# Designing a minibinder against a Rap1a immunity protein domain

## The target and its site

The target is a Rap1a immunity protein domain-containing protein from Chromatiaceae, and the sequence shown may be just one domain of it.

Target sequence: MSVLRLPAMSLTAFFAAAVYALPASALQESNFNYETTEDLYQVCSVDPKEESSLPAVYACRAFIEATVQYHDAISDRKSMKRLICYPKGATIEGARTLFLDWARKNAANAQRMQEMPVVGLVRALAEKHPCK

The site is mostly helical. On the target, a largely nonpolar strip runs from P55 through Y58, A59, A62, F63 and A66 to Y70, with F32, Y34 and M116 to V119 alongside. Its borders include the acidic residues E29, E35, E51 and E65.

The binder has 63 residues, forming an acidic tail and two helices joined by a loop.

Starting binder sequence: DDDDDDDDDEEEYLKELEMIILLIAAFKLLRKALENGSKNDKQIEKIIRIAKRMIRSALRKFS

All structures and outcomes here are computed predictions, untested by experiment. Each mutant is built on and compared with the reference, meaning the best design so far.

## Around the target's P55 and M116

Binder Q43, in helix 2, packs against target L54 and P55 and hydrogen-bonds to the backbone of target E51. Is binding worse or better with Q43H?

Prediction: Better. H43 keeps those contacts and adds packing and a further hydrogen bond with target E51. The ring probably helps by combining a flat surface with nitrogens that can pair with an acid. Q43H enters the reference.

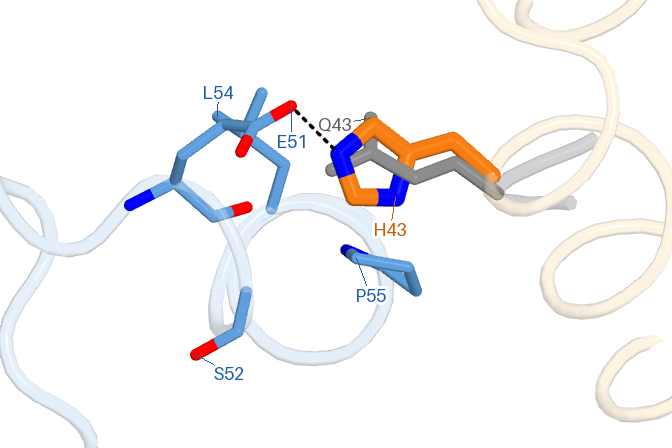
Q43H beside target E51, S52, L54 and P55, with the old side chain in gray, the new one in orange and target residues in blue. Here and below, any dashes link polar atoms that lie close in one sampled model; some don't hold up in repeat predictions, and the text doesn't count them.

Binder L14, in helix 1, rests against target M116 and V119. What is the expected effect of L14I?

Prediction: Likely improved relative to the reference. I14 touches the same residues, so the contacts do not explain the gain, though its different branching may fit them more closely. L14I is carried forward.

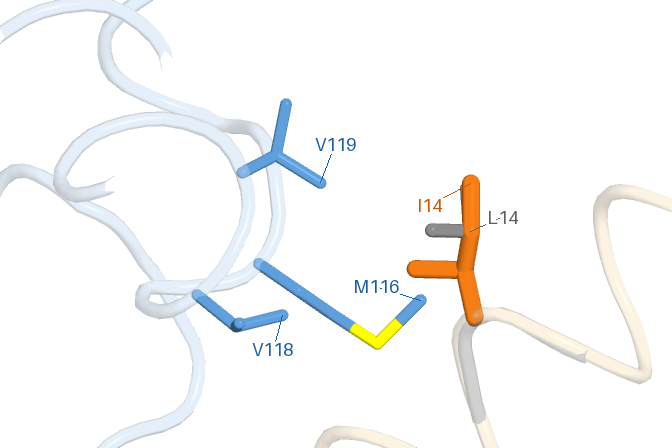
L14I with target M116, V118 and V119.

Binder I50, in helix 2, lies against target F32 and P55. In which direction does I50F push binding?

Prediction: Sharply downward. The mutant has no reliably modelled pose, so its contacts cannot be read. The ring may fit poorly in this particular design, but that falls short of showing that the position excludes aromatics. I50 stays.

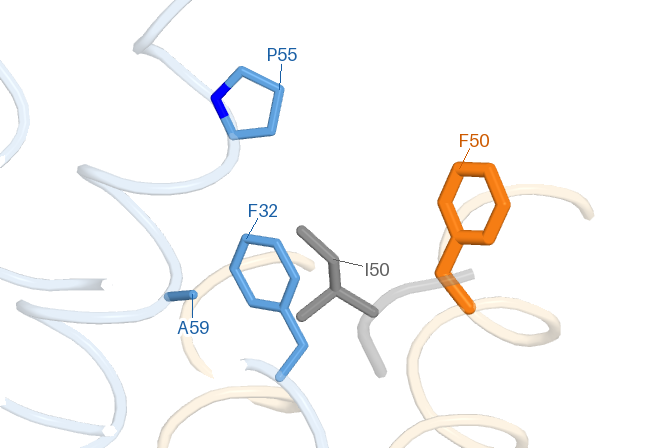
I50F, overlaid on the reference pose, with target F32, P55 and A59.

## Along the target's Y58 and F63

Binder K32, in helix 1, packs against target Y58. Is binding worse or better with K32I?

Prediction: Better. I32 still meets Y58, and binder K28 gains contact with target A66. The lysine had no salt bridge to the target, so a compact hydrophobic group plausibly covers the tyrosine ring at less cost than a flexible, charged one. K32I is kept.

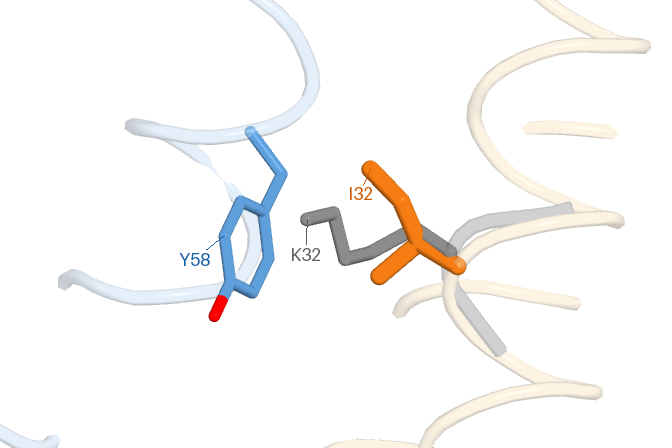
K32I with target Y58.

Binder E18, in helix 1, touches target F63, M116, P117 and V118 and hydrogen-bonds to the V118 backbone. Binder K46, in helix 2, touches target P55, while binder D7 in the tail and F62 in helix 2 make no lasting contact. What is the expected effect of D7E/E18L/K46M/F62V?

Prediction: Likely improved. L18 gives up target V118, hydrogen bond included, but keeps its other partners. M46 adds target F32, E7 and V62 stay off the interface, and binder I21 loses target Y70. Removing charges from nonpolar surroundings may outweigh the lost bond, although no single mutation can be credited. All four join the reference.

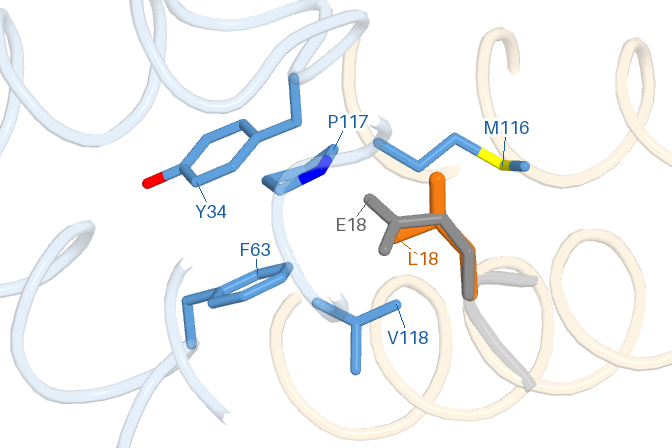
E18L with target Y34, F63, M116, P117 and V118.

Binder L29, in helix 1, sits against target Y58, A59 and A62. In which direction does L29Y push binding?

Prediction: Steeply downward. Y29 keeps Y58 and A59 but loses A62. Elsewhere in helix 1, binder I21, A25 and I32 gain target Y70, F63 and R61, respectively. In helix 2, binder I47, I50 and M54 lose target Y58, P55 and A59. This pattern suggests that the bulky ring shifts the binder and lifts helix 2. L29 stays.

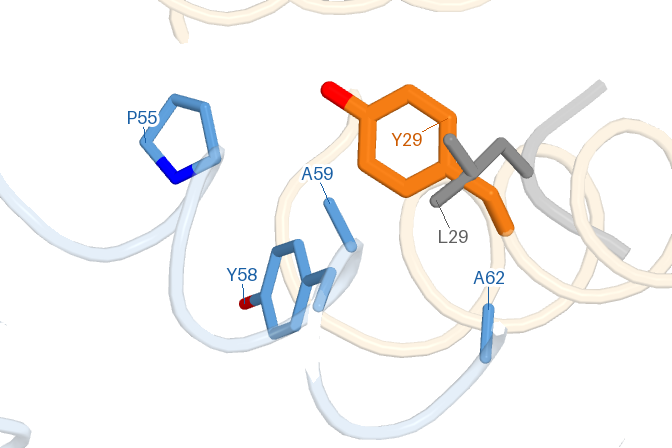
L29Y with target P55, Y58, A59 and A62.

## Helix 2 and the target's N33 and E35

In helix 2, binder I47 touches target P55 and Y58. Binder R53 packs against target E29 and F32, with a salt bridge to E29 and a hydrogen bond to target N33. Is binding worse or better with I47L/R53I?

Prediction: Neither; it is about the same. L47 keeps its partners, and I53 packs against target E29, F32 and N33 without the polar bonds. Binder R60 gains a hydrogen bond to N33, while binder M54 loses target Y34 and A59. The R53 salt bridge appears dispensable here, perhaps because packing compensates. The reference is unchanged.

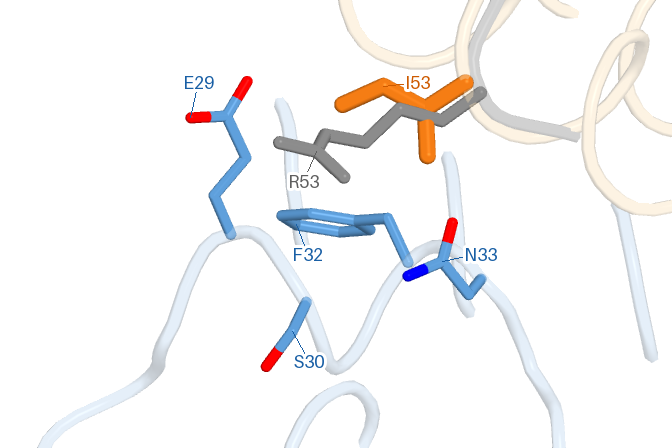
R53I with target E29, S30, F32 and N33.

Binder R60, near the end of helix 2, forms a salt bridge with target E35. What is the expected effect of R60K?

Prediction: Likely comparable to the reference. K60 keeps the charge but has no steady target contact. A salt bridge at the edge competes with water, which may be why losing it costs so little. R60 is retained.

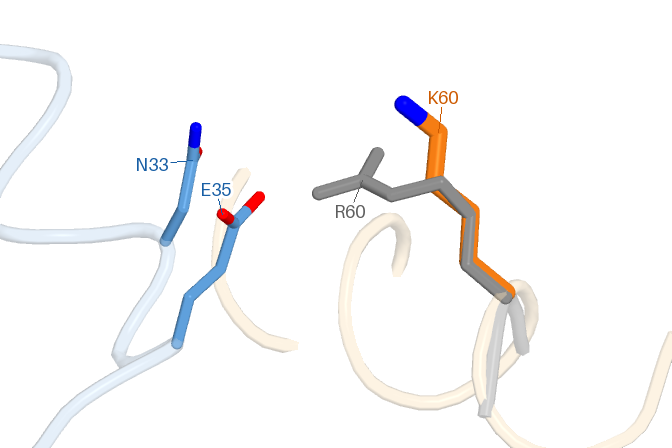
R60K with target N33 and E35.

## The flanks of helix 1 and the turn between helices

Binder L17, in helix 1, touches target Y70 and V118. Binder S38, in the connecting loop, has no lasting target contact. In which direction does L17I/S38V push binding?

Prediction: Upward. I17 keeps only Y70, and V38 reaches target Y58. Binder I21, K28 and I32 gain packing against target Y70, Q69 and R61, respectively, while binder L29 loses target A59 and A62 and binder I47 loses target Y58. The valine's nonpolar cover for Y58 is a plausible cause, but the two mutations are not separated. Both are carried forward.

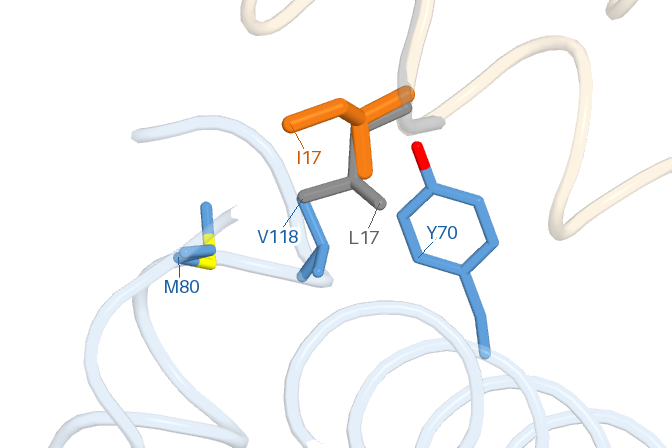
L17I with target Y70, M80 and V118.

Binder L34, in helix 1, and L59, in helix 2, have no steady contact with the target. Is binding worse or better with L34R/L59K?

Prediction: Neither; it barely changes. R34 and K59 also stay clear of the target, so their charges presumably find no partner there. The pair is not adopted.

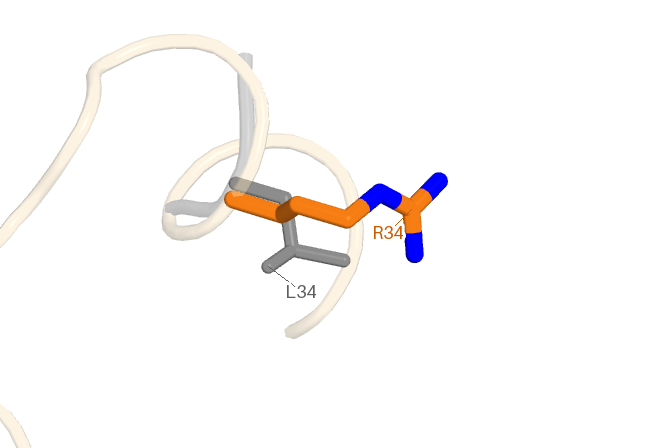
L34R, with no target residue near enough to draw.

Binder N36, at the end of helix 1, touches target Y58. What is the expected effect of N36R?

Prediction: Likely comparable. R36 also packs against Y58. Arginine can interact favorably with an aromatic ring, but here it seems only to replace one peripheral contact with another. N36 stays.

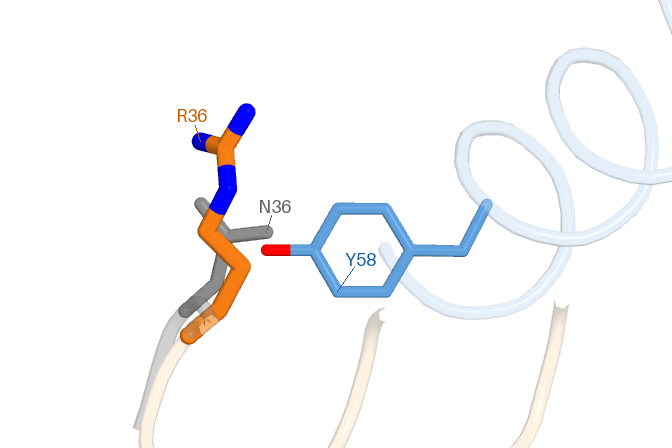
N36R with target Y58.

Binder E45, in helix 2, makes no lasting target contact. In which direction does E45K push binding?

Prediction: Nowhere; it essentially stays put. K45 does not engage the target either, and is probably too far from the acidic border for the charge reversal to matter. The reference keeps E45.

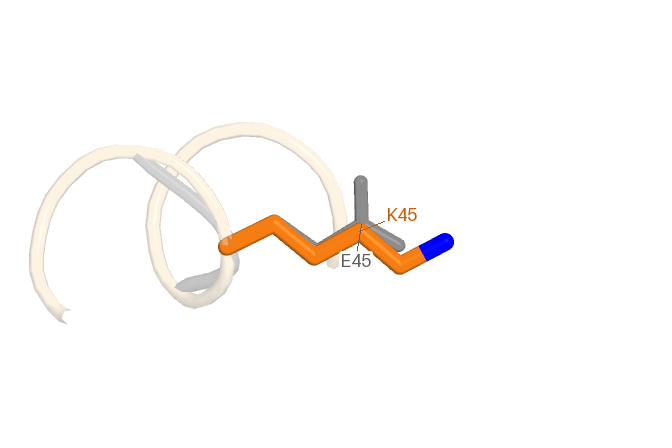
E45K, with no target residue within drawing range.

## The nonpolar middle of the interface

Binder I14 touches target M116 and V119, and binder L29 now touches only target Y58. Binder I50 meets target F32, P55 and A59, and binder R60 pairs with target E35. Is binding worse or better with I14V/L29I/I50Y/R60M?

Prediction: Neither; it is roughly level. V14 loses V119, I29 adds A59, Y50 loses A59 and M60 loses the salt bridge. Binder I47 regains target Y58, binder R53 bonds to the backbone of target E29, and binder M46 loses target F32. Gains and losses may cancel.

Tyrosine is tolerated at binder position 50 in this setting, so ring size alone cannot explain the I50F result. The hydroxyl or the altered neighbors could account for the difference. None of these mutations is kept.

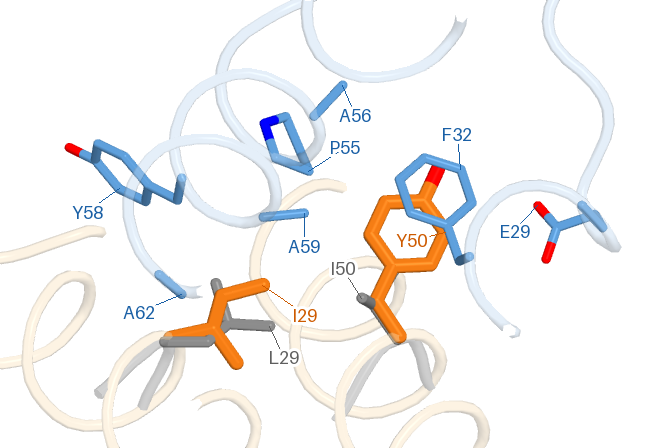
I50Y and L29I with target E29, F32, P55, A56, Y58, A59 and A62.

Binder I21, in helix 1, nestles among target F63, A66, T67, Y70 and V118. What is the expected effect of I21H?

Prediction: Likely impaired. H21 loses F63 and A66, and binder I14 loses target V119, although binder R53 gains a hydrogen bond to the backbone of target E29. A flat, polar ring probably suits this mostly nonpolar pocket poorly, and it forms no hydrogen bond with the target in return. I21 stays.

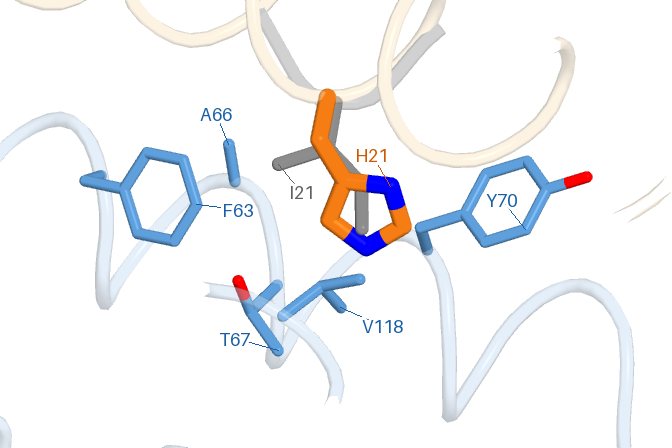
I21H with target F63, A66, T67, Y70 and V118.

Along from binder I21 in its pocket, binder A25 touches target A62 and binder L29 touches target Y58. In helix 2, binder S57 packs against target N33 and hydrogen-bonds to its backbone. In which direction does I21L/A25G/L29F/S57R push binding?

Prediction: Far downward. L21 loses target F63, and G25 only grazes target A62 and A66. F29 adds target A59 while binder M54 loses it, and R57 keeps the serine's contacts. Glycine removes a packing methyl and tends to destabilize helices, and the ring at position 29 recalls L29Y. Either may contribute, but the blame cannot be assigned. The reference stands.

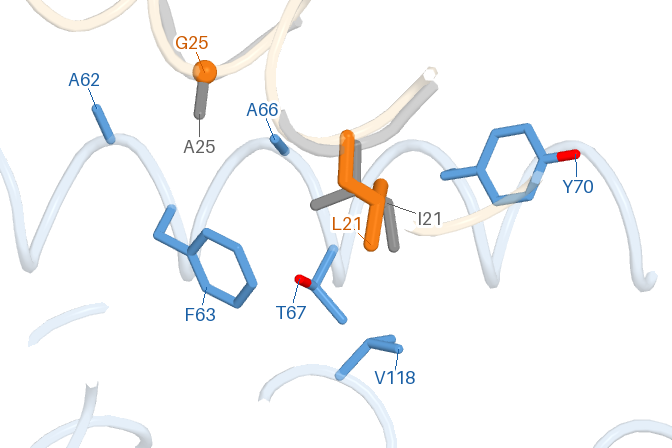
I21L and A25G with target A62, F63, A66, T67, Y70 and V118.

## Around the target's E29

Binder H43 touches target E51, L54 and P55 and hydrogen-bonds to the E51 backbone. Binder M46 touches target E29, F32 and P55. Binder R60 pairs with target E35, which binder K61 merely brushes. Is binding worse or better with H43D/M46R/R60K/K61A?

Prediction: Neither; it is about even. D43 keeps only P55, and K60 and A61 have no steady contact. R46 keeps P55, loses F32 and forms a salt bridge with target E29, while binder R49 loses its own bridge to that residue. One arginine may be standing in for the other, but the contacts do not explain why losing H43 costs so little. The set is not adopted.

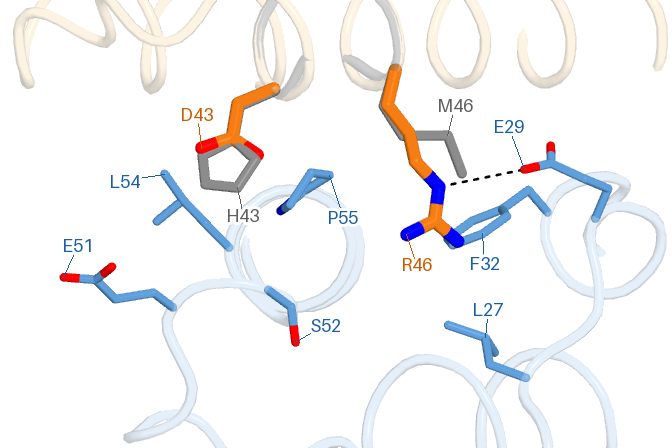
M46R and H43D with target L27, E29, F32, E51, S52, L54 and P55.

Binder R49, in helix 2, packs against target E29 and forms a salt bridge with it, while binder K61 lies at the fringe of target E35. What is the expected effect of R49D/K61E?

Prediction: Likely impaired. Neither new residue holds a target contact, and binder S57 loses its packing against target N33. Both mutations put an acid near a target glutamate, so repulsion is a reasonable inference. Since K61A is tolerated in the previous mutant, simply losing that lysine is an unlikely cause, though the two reversals are not isolated. R49 and K61 stay.

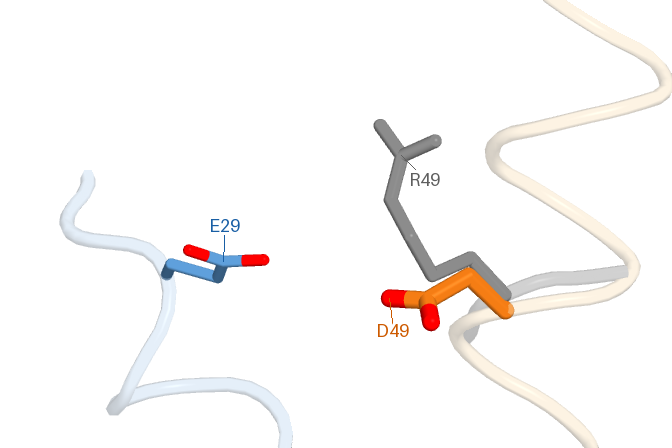
R49D with target E29.

Binder M46 reaches across target E29, F32 and P55. In which direction does M46I push binding?

Prediction: Nowhere appreciable. The shorter I46 touches only P55, and binder R53 gains packing against target N33. Methionine's extra reach appears to add little. M46 is retained.

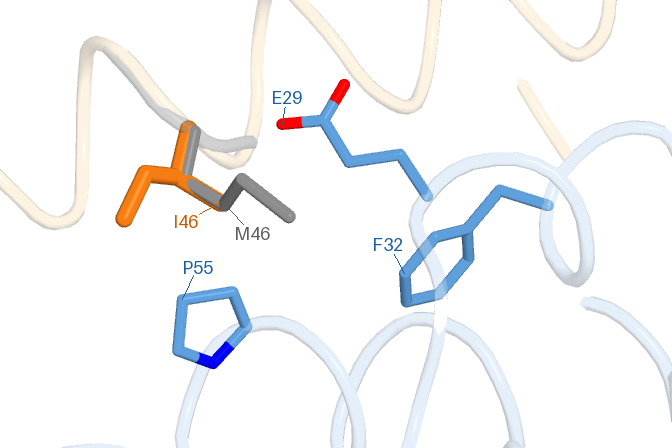
M46I with target E29, F32 and P55.

## What this target wants from a binder

The best design carries D7E/L14I/L17I/E18L/K32I/S38V/Q43H/K46M/F62V. It is predicted to bind far better than the start, with a confidently modelled interface.

Final binder sequence: DDDDDDEDDEEEYIKEILMIILLIAAFKLLRIALENGVKNDKHIEMIIRIAKRMIRSALRKVS

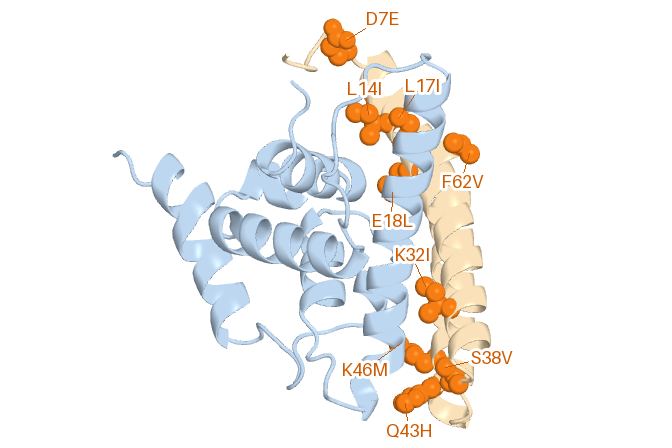
The final complex, with the target in pale blue, the binder in pale orange and side chains that differ from the start as orange spheres.

The predictions favor a mainly aliphatic face on helix 1. Binder I21 fills the pocket around target F63, A66 and Y70, supported by binder I17, I20, L22 and I24, while binder I14 and L18 cover the target's M116 patch. Small A25 on the binder faces target A62, and binder L29, I32 and V38 gather around target Y58. Binder K28 bonds to target E65 and Q69 at the border, though it is never varied.

On helix 2, the predictions favor H43 beside target E51 over the original glutamine, with nonpolar I47, I50 and M54 along target P55, F32 and Y34. Binder position 46 accepts several side chains. Individual salt bridges seem expendable, but a positive charge near target E29 is present in every design that holds up.

The changes to avoid, on these predictions, are tyrosine and possibly phenylalanine at binder position 29, histidine at 21, phenylalanine at 50, and acids at 49 and 61 together. Glycine at 25 is suspect but is never tried alone. Adding positive charge away from the interface, at binder positions 34, 45 and 59, brings no predicted benefit.